Nanobody variants against a Spizellomyces MEKHLA domain-containing protein

The target is a MEKHLA domain-containing protein from Spizellomyces.

Target sequence: MWYHTPTTLGNVHRAIVSFHHYFNQTLVPFTARPSKNELLKVADTVYALPFIFLTHTGTPTGGHDPIYNFGNEKALSVFGRTPAELLQFPSRLSAGPDERTRREDFMREVAVKGCVKDYDCIRVKKDGSPLKMWDGYVWNVRDESGEIVGQAAMFKKWQDQ

Starting nanobody (both chains are numbered sequentially): QVQLQESGGGLVQAGGSLRLSCAASGRTFSDLNFGWYRQAPGKERELVATISWEGYTHYADSVRGRFTIARDNAKNTVYLQMNSLNPEDTAVYYCNAIESVSIFAPVIQYWGQGTQVTVSS

In silico complex, binder last:
Amino acid sequence: MWYHTPTTLGNVHRAIVSFHHYFNQTLVPFTARPSKNELLKVADTVYALPFIFLTHTGTPTGGHDPIYNFGNEKALSVFGRTPAELLQFPSRLSAGPDERTRREDFMREVAVKGCVKDYDCIRVKKDGSPLKMWDGYVWNVRDESGEIVGQAAMFKKWQDQ
Amino acid sequence: QVQLQESGGGLVQAGGSLRLSCAASGRTFSDLNFGWYRQAPGKERELVATISWEGYTHYADSVRGRFTIARDNAKNTVYLQMNSLNPEDTAVYYCNAIESVSIFAPVIQYWGQGTQVTVSS
């Protein structure tokens, strides 16, 4: 499986632990200090979830650090992306401060509270066609020390527009 | 802020061709995803064709093989080449732009004013 790298397994696990931290719900059973086999099981379970699940790592700094992306099977299918294309998918977090302040209150809530629930959005598939997603969760991904190292999103509903 | 202006609409006989243009200004054109939509009288607005910032395309089944969407980043313009037109293609055609942003951020959409296409039999 393309996501069976140590880095990606760790990122998915941290996203699942962080989901529990912010929403007080367990999306996928996990161990706080997992073995490699436990990391594989968590990632394989997330990959097969019947929801769109996406995460990336990295912070929006002035540096050029790579942002690693993970999308589960459902996300890849719905967006029409291969794993290779997902890993190359550009992050446009360099939008100016005015654009960030003009975005919905949901993004402000994530900046302040670390998470948001009942999030709705429109995205574009690979071919440029619009996709509505809703019943969504967005949360910051924390490492073992509590530092923010990425972001994750999950959507239970979607529709081609 | 993005401003979109359509042009190239008009009256054309069935079987004819027409090319619509959408001039975009205000933001970096190459970061936008574009689409053409149409709305016939008494009907809902419907998707016709899209082109991503990367250049990938999608077409509605009713126009596939007859219409071609293209983008010219040097001219900040999106085109819709419409061939083999029939009366069912009669509608107001709208240009749409969607920001290319992080998958975790809300997107912003922009719409043009529309251009009329009328196909006579």
């Amino acid at each position: 499986m393309w996501y069976h790298t140590p880095t990606t397994l760790g990122n998915v696990h941290r996203a699942i632990v962080s989901f529990h931290h912010y929403f007080n719900q367990t999306l996928v059973p996990f161990t706080a200090r997992p073995s490699k086999n436990e990391l594989l099981k968590v990632a394989d379970t997330v990959y097969a979830l019947p929801f769109i699940f996406l995460t990336h790592t990295g912070t929006p700094t002035g540096g050029h650090d790579p942002i690693y992306n993970f999308g589960n099977e459902k996300a890849l299918s719905v967006f029409g992306r291969t794993p290779a294309e997902l890993l190359q998918f550009p992050s446009r977090l360099s939008a100016g401060p005015d654009e960030r302040t003009r975005r919905e209150d949901f993004m402000r809530e994530v900046a302040v509270k670390g998470c948001v629930k009942d999030y709705d959005c429109i995205r574009v598939k690979k071919d440029g066609s619009p996709l509505k997603m809703w019943d969504g969760y967005v949360w910051n991904v924390r490492d073992e020390s509590g530092e923010i190292v990425g972001q994750a999103a999950m959507f239970k509903k979607w529709q081609d527009q | 802020q993005v401003q979109l202006q359509e042009s190239g609409g008009g009256l054309v006989q069935a079987g004819g061709s027409l090319r619509l243009s959408c001039a975009a200004s205000g933001r970096t054109f190459s970061d936008l995803n574009f689409g053409w939509y149409r709305q016939a009288p008494g009907k809902e607005r419907e998707l016709v064709a899209t082109i991503s910032w990367e250049g990938y395309t999608h077409y509605a089944d009713s126009v596939r093989g007859r219409f071609t969407i293209a983008r010219d980043n040097a001219k900040n313009t999106v085109y819709l080449q419409m061939n083999s037109l029939n009366p069912e293609d009669t509608a107001v055609y709208y240009c749409n732009a969607i920001e290319s942003v992080s998958i975790f951020a809300p997107v912003i959409q922009y719409w043009g004013q529309g251009t009329q296409v009328t196909v006579s039999s």

All structures and outcomes here are computed predictions that have not been tested experimentally.

Trial 1. With T50I/S102V in place, the binder is predicted to fall far short of the starting design. Thr50 in CDR2 hydrogen-bonds to the backbone of target Asp127 and Ser129, while Ser102 in CDR3 only grazes the target. The variant has no reliable bound structure. Losing the Thr50 hydroxyl is a plausible cause, although the two changes are not separated.

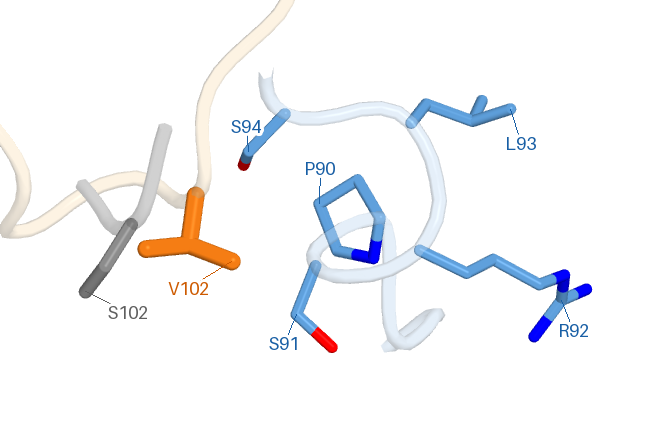
S102V beside target residues Pro90 to Ser94, with the old side chain gray, the new one orange and the target's residues blue. Throughout, dashed lines are the polar contacts of just the one model drawn; a bond that most other predictions lack is treated as absent in the text.

Trial 2. In a word, the prediction for D31N/V107F is better. In CDR1, Asn31 gives up the salt bridge that aspartate made with target Arg92. In CDR3, Phe107 lies against target Ile122 and Arg123, as valine did. Elsewhere, CDR3 loses contacts with target Arg103, but binder Ser102 and Ile103 gain packing on target Tyr68 and Arg123, respectively. This repacking may outweigh the lost salt bridges, though neither change can be credited alone. Both are carried forward.

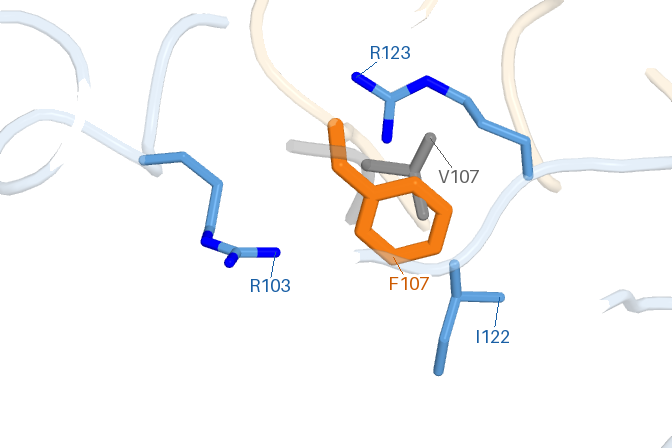
V107F with target Arg103, Ile122 and Arg123.

Trial 3. In the F104W variant, predicted recognition of the target is poorer than in the best design so far. Phe104 in CDR3 rests on target strand residues Leu54 to His56 and Gln151 to Ala153, and on loop residue Tyr68. Tryptophan keeps the strand contacts but loses Tyr68, and binder Ile103, Ala105 and Phe107 also lose packing. Binder Ser100 gains a backbone hydrogen bond to target Arg92, but the larger ring appears to disturb the overall fit of CDR3.

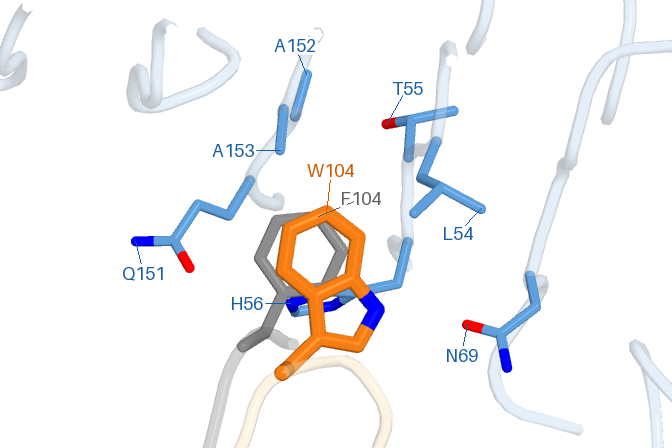
F104W among target Leu54, Thr55, His56 and Gln151 to Ala153.

Trial 4. Y56E likely leaves predicted binding neither tighter nor looser than in the best design so far. Glutamate at this CDR2 position sits against target Lys126 and Asp127, as tyrosine does, so a ring seems dispensable. Binder Glu54 and Glu99 gain salt bridges with target Lys126 and Arg92, respectively, without net benefit. Tyr56 stays.

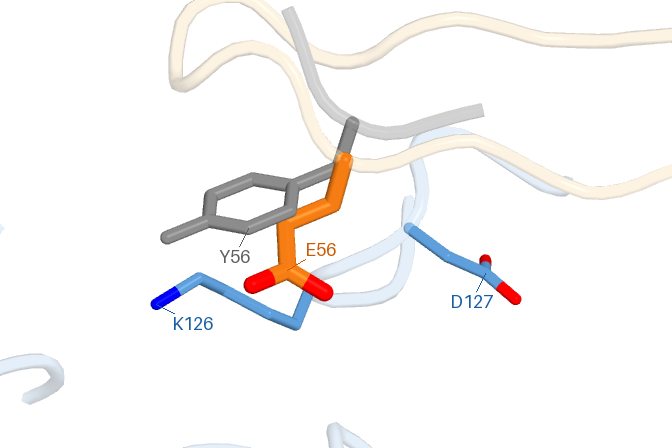
Y56E next to target Lys126 and Asp127.

Trial 5. Calculations indicate that F104L/P106G strongly disfavors complex formation relative to the best design so far, leaving no dependable pose. Leucine removes the flat ring from a closely packed CDR3 site. Binder Pro106 only brushes target Arg103 and Arg123, but glycine there would make the loop more flexible. Either change could contribute.

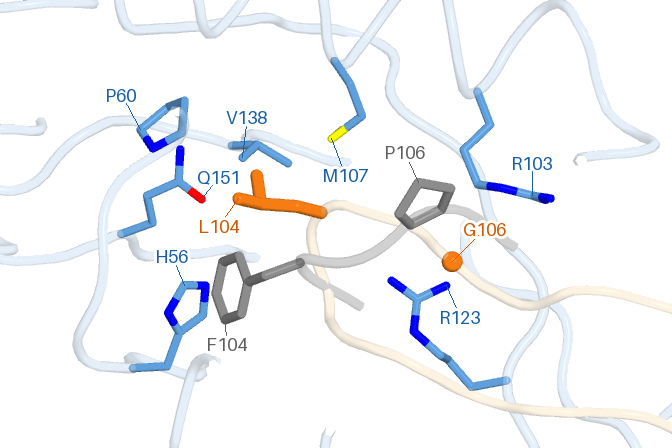
F104L/P106G near target His56, Arg103, Met107, Arg123, Val138 and Gln151.

Trial 6. With S100G/F107R in place, the binder is predicted to perform far below the best design so far. In CDR3, Gly100 makes only glancing contact, like the serine before it. Arg107 retains packing on target Ile122 and Arg123 and hydrogen-bonds to the Ile122 backbone, but brings a positive charge close to target Arg103. Binder Ser102 and Ala105 lose packing. Charge repulsion and a looser loop are both possible explanations.

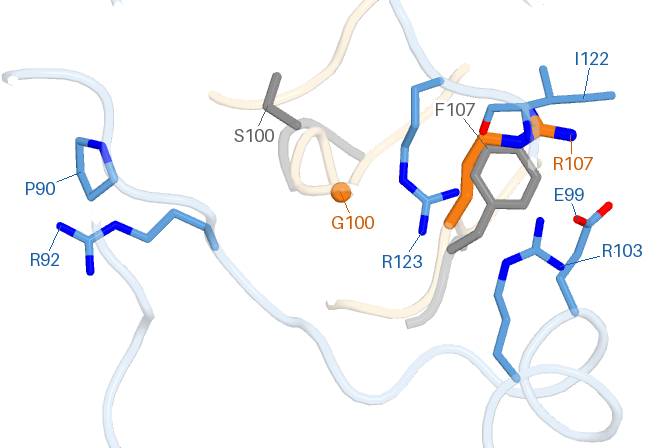
S100G/F107R with target Pro90, Arg92, Arg103, Ile122 and Arg123.

Trial 7. For S52N/F104L, the computed verdict is much worse than the best design so far, and the binder cannot be placed with confidence. Ser52 in CDR2 hydrogen-bonds to the backbone of target Lys126 and lies against Asp127, where a longer asparagine may not fit. The variant also lacks the Phe104 ring again, so the loss cannot be assigned to position 52.

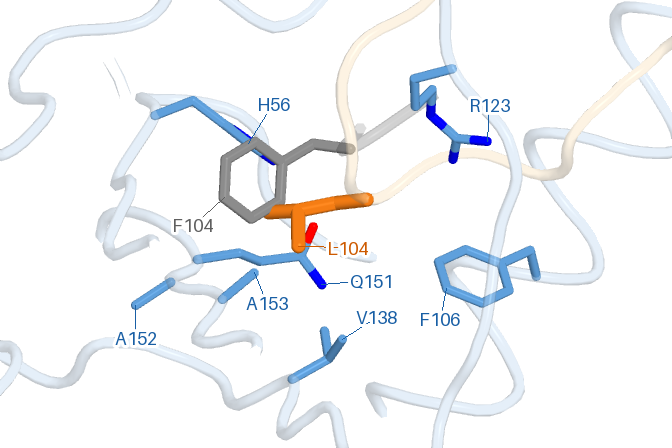
F104L beside target His56, Phe106, Val138 and Gln151 to Ala153.

Trial 8. In the F107N/I108V variant, modelled recognition is weaker than in the best design so far. Asn107 trades the ring's packing on target Ile122 and Arg123 for a more polar arrangement, hydrogen-bonding to both and to Arg102. Val108 touches target Glu99, whereas isoleucine had no consistent partner. Binder Ile103 shifts from target Arg123 and Ala153 toward Phe79 and Met133. The added hydrogen bonds may not make up for this rearrangement of CDR3.

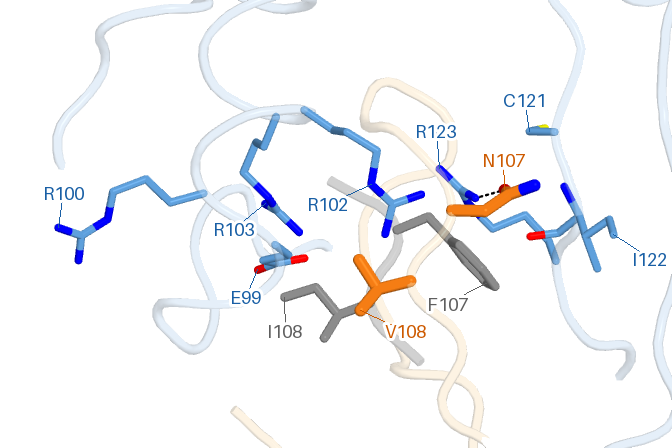
F107N/I108V with target Glu99, Arg102, Cys121, Ile122 and Arg123.

Trial 9. Q109D is expected to make a far looser binder than the best design so far. Gln109 in CDR3 has no lasting contact with the target. Aspartate forms a salt bridge with target Arg100, while binder Ala105 loses its packing on target Asp65. These small differences do not explain so large a drop.

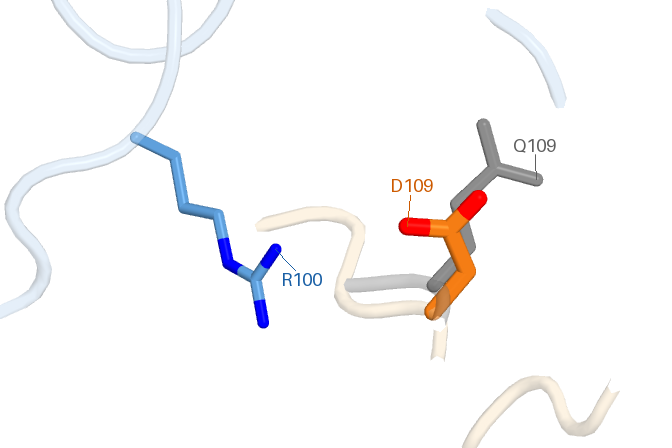
Q109D next to target Arg100.

Trial 10. The calculations have S52A/T57E strongly disfavoring the complex compared with the best design so far, and give no trustworthy pose. Both changes lie in CDR2. Alanine removes the Ser52 hydroxyl, and presumably its hydrogen bond to the target Lys126 backbone. Glutamate puts a negative charge where Thr57 lightly touches target Asp127. Each could weaken the hold on this target loop.

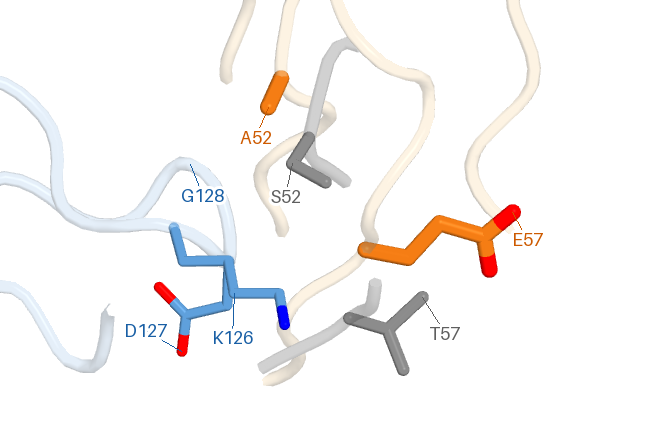
S52A/T57E beside target Lys126, Asp127 and Gly128.

Trial 11. Carrying S52Y/S100T, the binder is predicted to trail the best design so far by a wide margin, with no well-defined bound structure. Tyrosine retains a hydroxyl, but on a ring probably too large for the space Ser52 occupies against target Lys126 and Asp127. Binder Ser100 only skims target Pro90. Every replacement of Ser52 has fared badly, though always alongside another change.

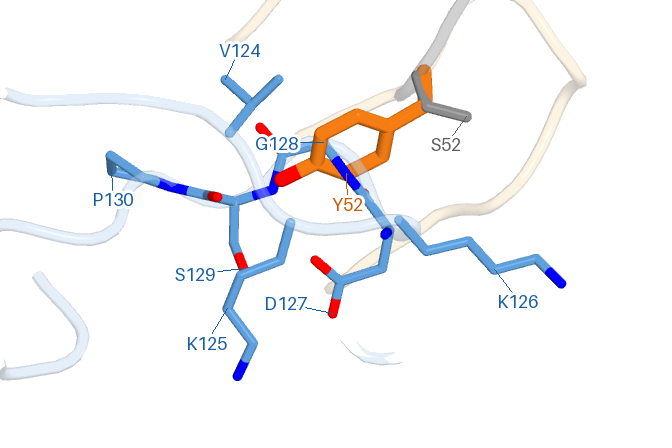
S52Y laid onto the earlier design's pose, beside target residues Val124 to Pro130.

Trial 12. The prediction for E54D, put briefly, is far worse than the best design so far. Glu54 in CDR2 forms a salt bridge with target Arg81, and with aspartate no convincing pose remains. The charge is unchanged and the side chain is just one methylene shorter, which suggests that reach matters here.

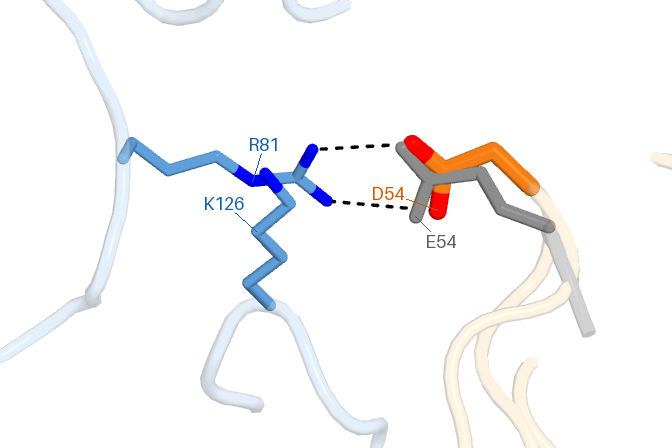
E54D with target Arg81 and Lys126.

Trial 13. In the E99L/I103V variant, predicted recognition improves on the best design so far. In CDR3, Leu99 replaces a glutamate with no stable partner and lightly touches target Ser94 and Ala95. Val103 keeps the packing of isoleucine on target Leu54 and Phe155 but sheds that on Tyr68, Arg123 and Ala153. Its backbone now bonds to target Tyr119 in place of Arg123, and still to Tyr68. Binder Phe104 gains contact with target Val138, and Ser100 with Phe89. Removing an unpaired charge and reseating the loop may both help. The pair is carried forward.

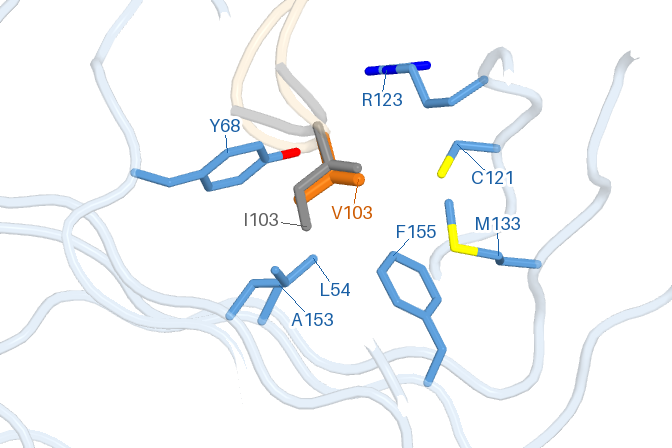
I103V among target Leu54, Tyr68, Arg123, Ala153 and Phe155.

Trial 14. F104L alone likely gives far looser predicted binding than the best design so far. The phenylalanine now contacts target Val138 as well as Tyr68 and the strands around His56 and Ala152, and leucine leaves no credible pose. This isolates the change seen in trials 5 and 7. Hydrophobicity seems insufficient without the size and flat shape of the ring.

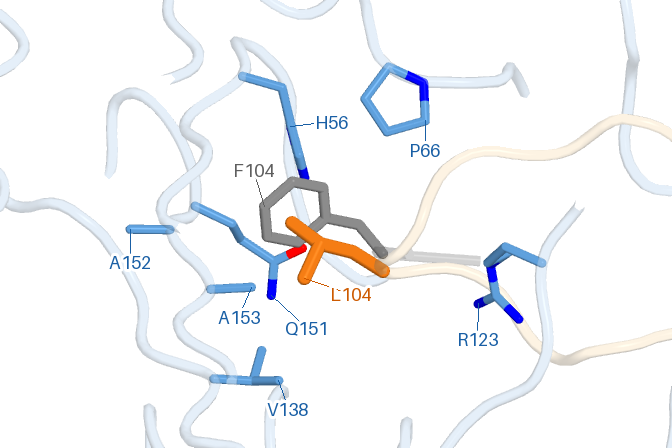
F104L near target His56, Pro66, Val138 and Gln151 to Ala153.

Trial 15. Calculations indicate that Y56F is about neutral toward complex formation relative to the best design so far. Phenylalanine preserves the contacts with target Lys126 and Asp127. Together with trial 4, this suggests that binder position 56 needs neither the hydroxyl nor the ring. The change is not adopted.

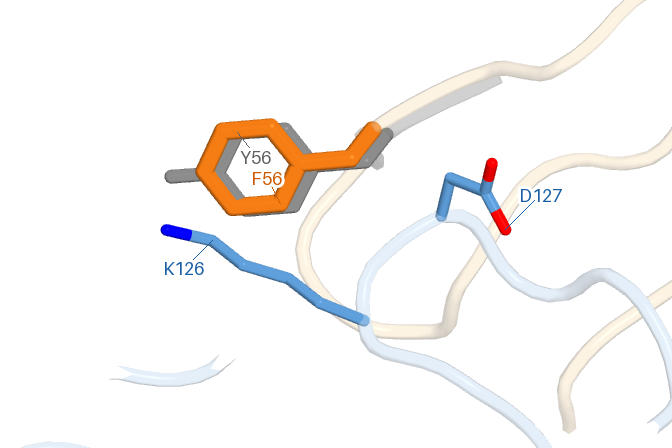
Y56F against target Lys126 and Asp127.

Trial 16. With F104P in place, the modelled binder greatly underperforms the best design so far. Proline touches target His56, Val138 and Gln151 and makes a backbone hydrogen bond to Tyr119, but misses Leu54, Thr55, Tyr68, Ala152 and Ala153. Binder Val103 also leaves target Leu54. The small, rigid ring probably underfills the site and alters the loop's shape.

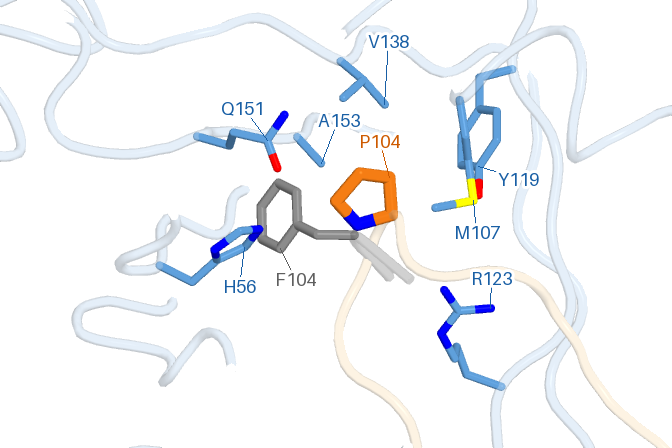
F104P with target His56, Tyr119, Val138, Gln151 and Ala153.

Trial 17. Summed up, E54Y/V103L is predicted to be much worse than the best design so far, and it yields no reliable complex. Tyrosine cannot form the salt bridge that binder Glu54 makes with target Arg81. Leucine branches farther from the backbone than valine or isoleucine and may sit poorly against target Leu54 and Phe155. Given trial 12, the change at binder position 54 could be enough by itself.

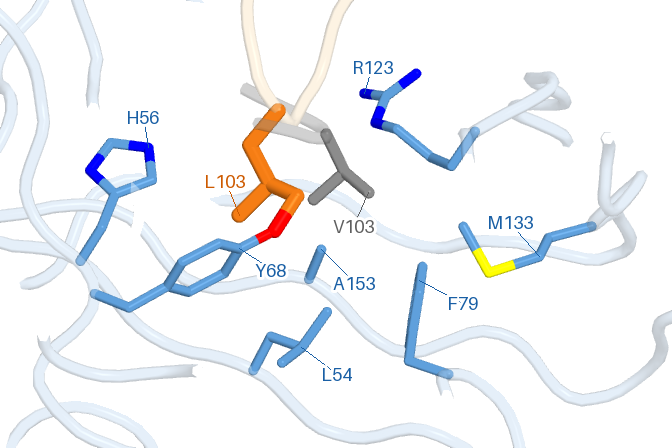
V103L among target Leu54, His56, Tyr68, Phe79 and Met133.

Trial 18. In the Q109E variant, computed recognition is improved over the best design so far. Neither glutamine nor glutamate contacts the target consistently. Elsewhere, binder Arg27 forms a salt bridge with target Glu99, Asn31 hydrogen-bonds to target Ser94, and Val101 packs against target Arg92, while Ser100 leaves target Phe89. The benefit appears indirect. Negative charge alone does not explain it, since aspartate fared badly here in an earlier background. The change is kept.

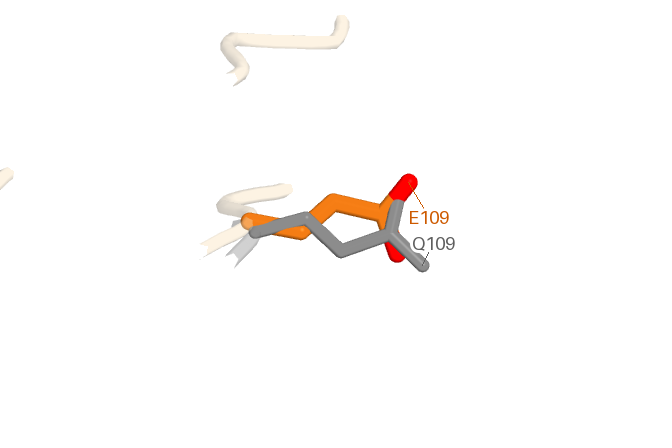
Q109E, with no target residue close enough to be drawn.

The best design overall carries D31N/E99L/I103V/V107F/Q109E. It is predicted to bind far better than the starting design, with a confidently modelled interface.

Final sequence: QVQLQESGGGLVQAGGSLRLSCAASGRTFSNLNFGWYRQAPGKERELVATISWEGYTHYADSVRGRFTIARDNAKNTVYLQMNSLNPEDTAVYYCNAILSVSVFAPFIEYWGQGTQVTVSS

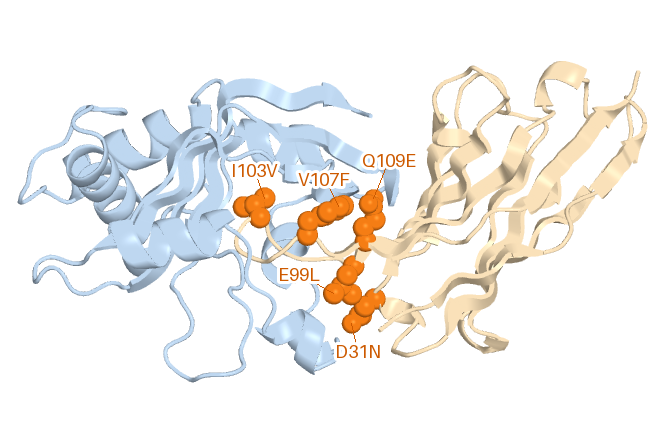
The final complex, with the target pale blue, the binder pale orange and side chains that differ from the start as orange spheres.

The predictions favor a binder that holds this target mainly through CDR3 and CDR2. In CDR3, position 104 calls for phenylalanine, which fits among target Thr55, His56, Tyr68, Val138 and Gln151 to Ala153 better than tryptophan, leucine or proline. The best design pairs it with a compact valine at 103, against target Leu54, Cys121 and Phe155, and anchors the loop by backbone hydrogen bonds to target Tyr68, Tyr119 and Arg123. It also has nonpolar Leu99 and Phe107, although each arrived with a second change. Glutamate is favored at 109 despite making no steady contact.

In CDR2, the predictions favor a full-length glutamate at 54 to reach target Arg81. They also support keeping the small hydroxyl side chains of Thr50 and Ser52 against the target backbone from Lys126 to Ser129, though neither was changed alone. Position 56 tolerates tyrosine, phenylalanine or glutamate. In CDR1, Arg27 and Asn31 add polar contacts with target Glu99 and Ser94.

The clearest things to avoid are replacing binder Phe104, shortening Glu54 and placing aspartate at 109. Paired changes also caution against arginine or asparagine at 107 and glycine within CDR3. A new salt bridge or hydrogen bond does not by itself improve predicted binding, and the fit of the whole loop appears to matter more.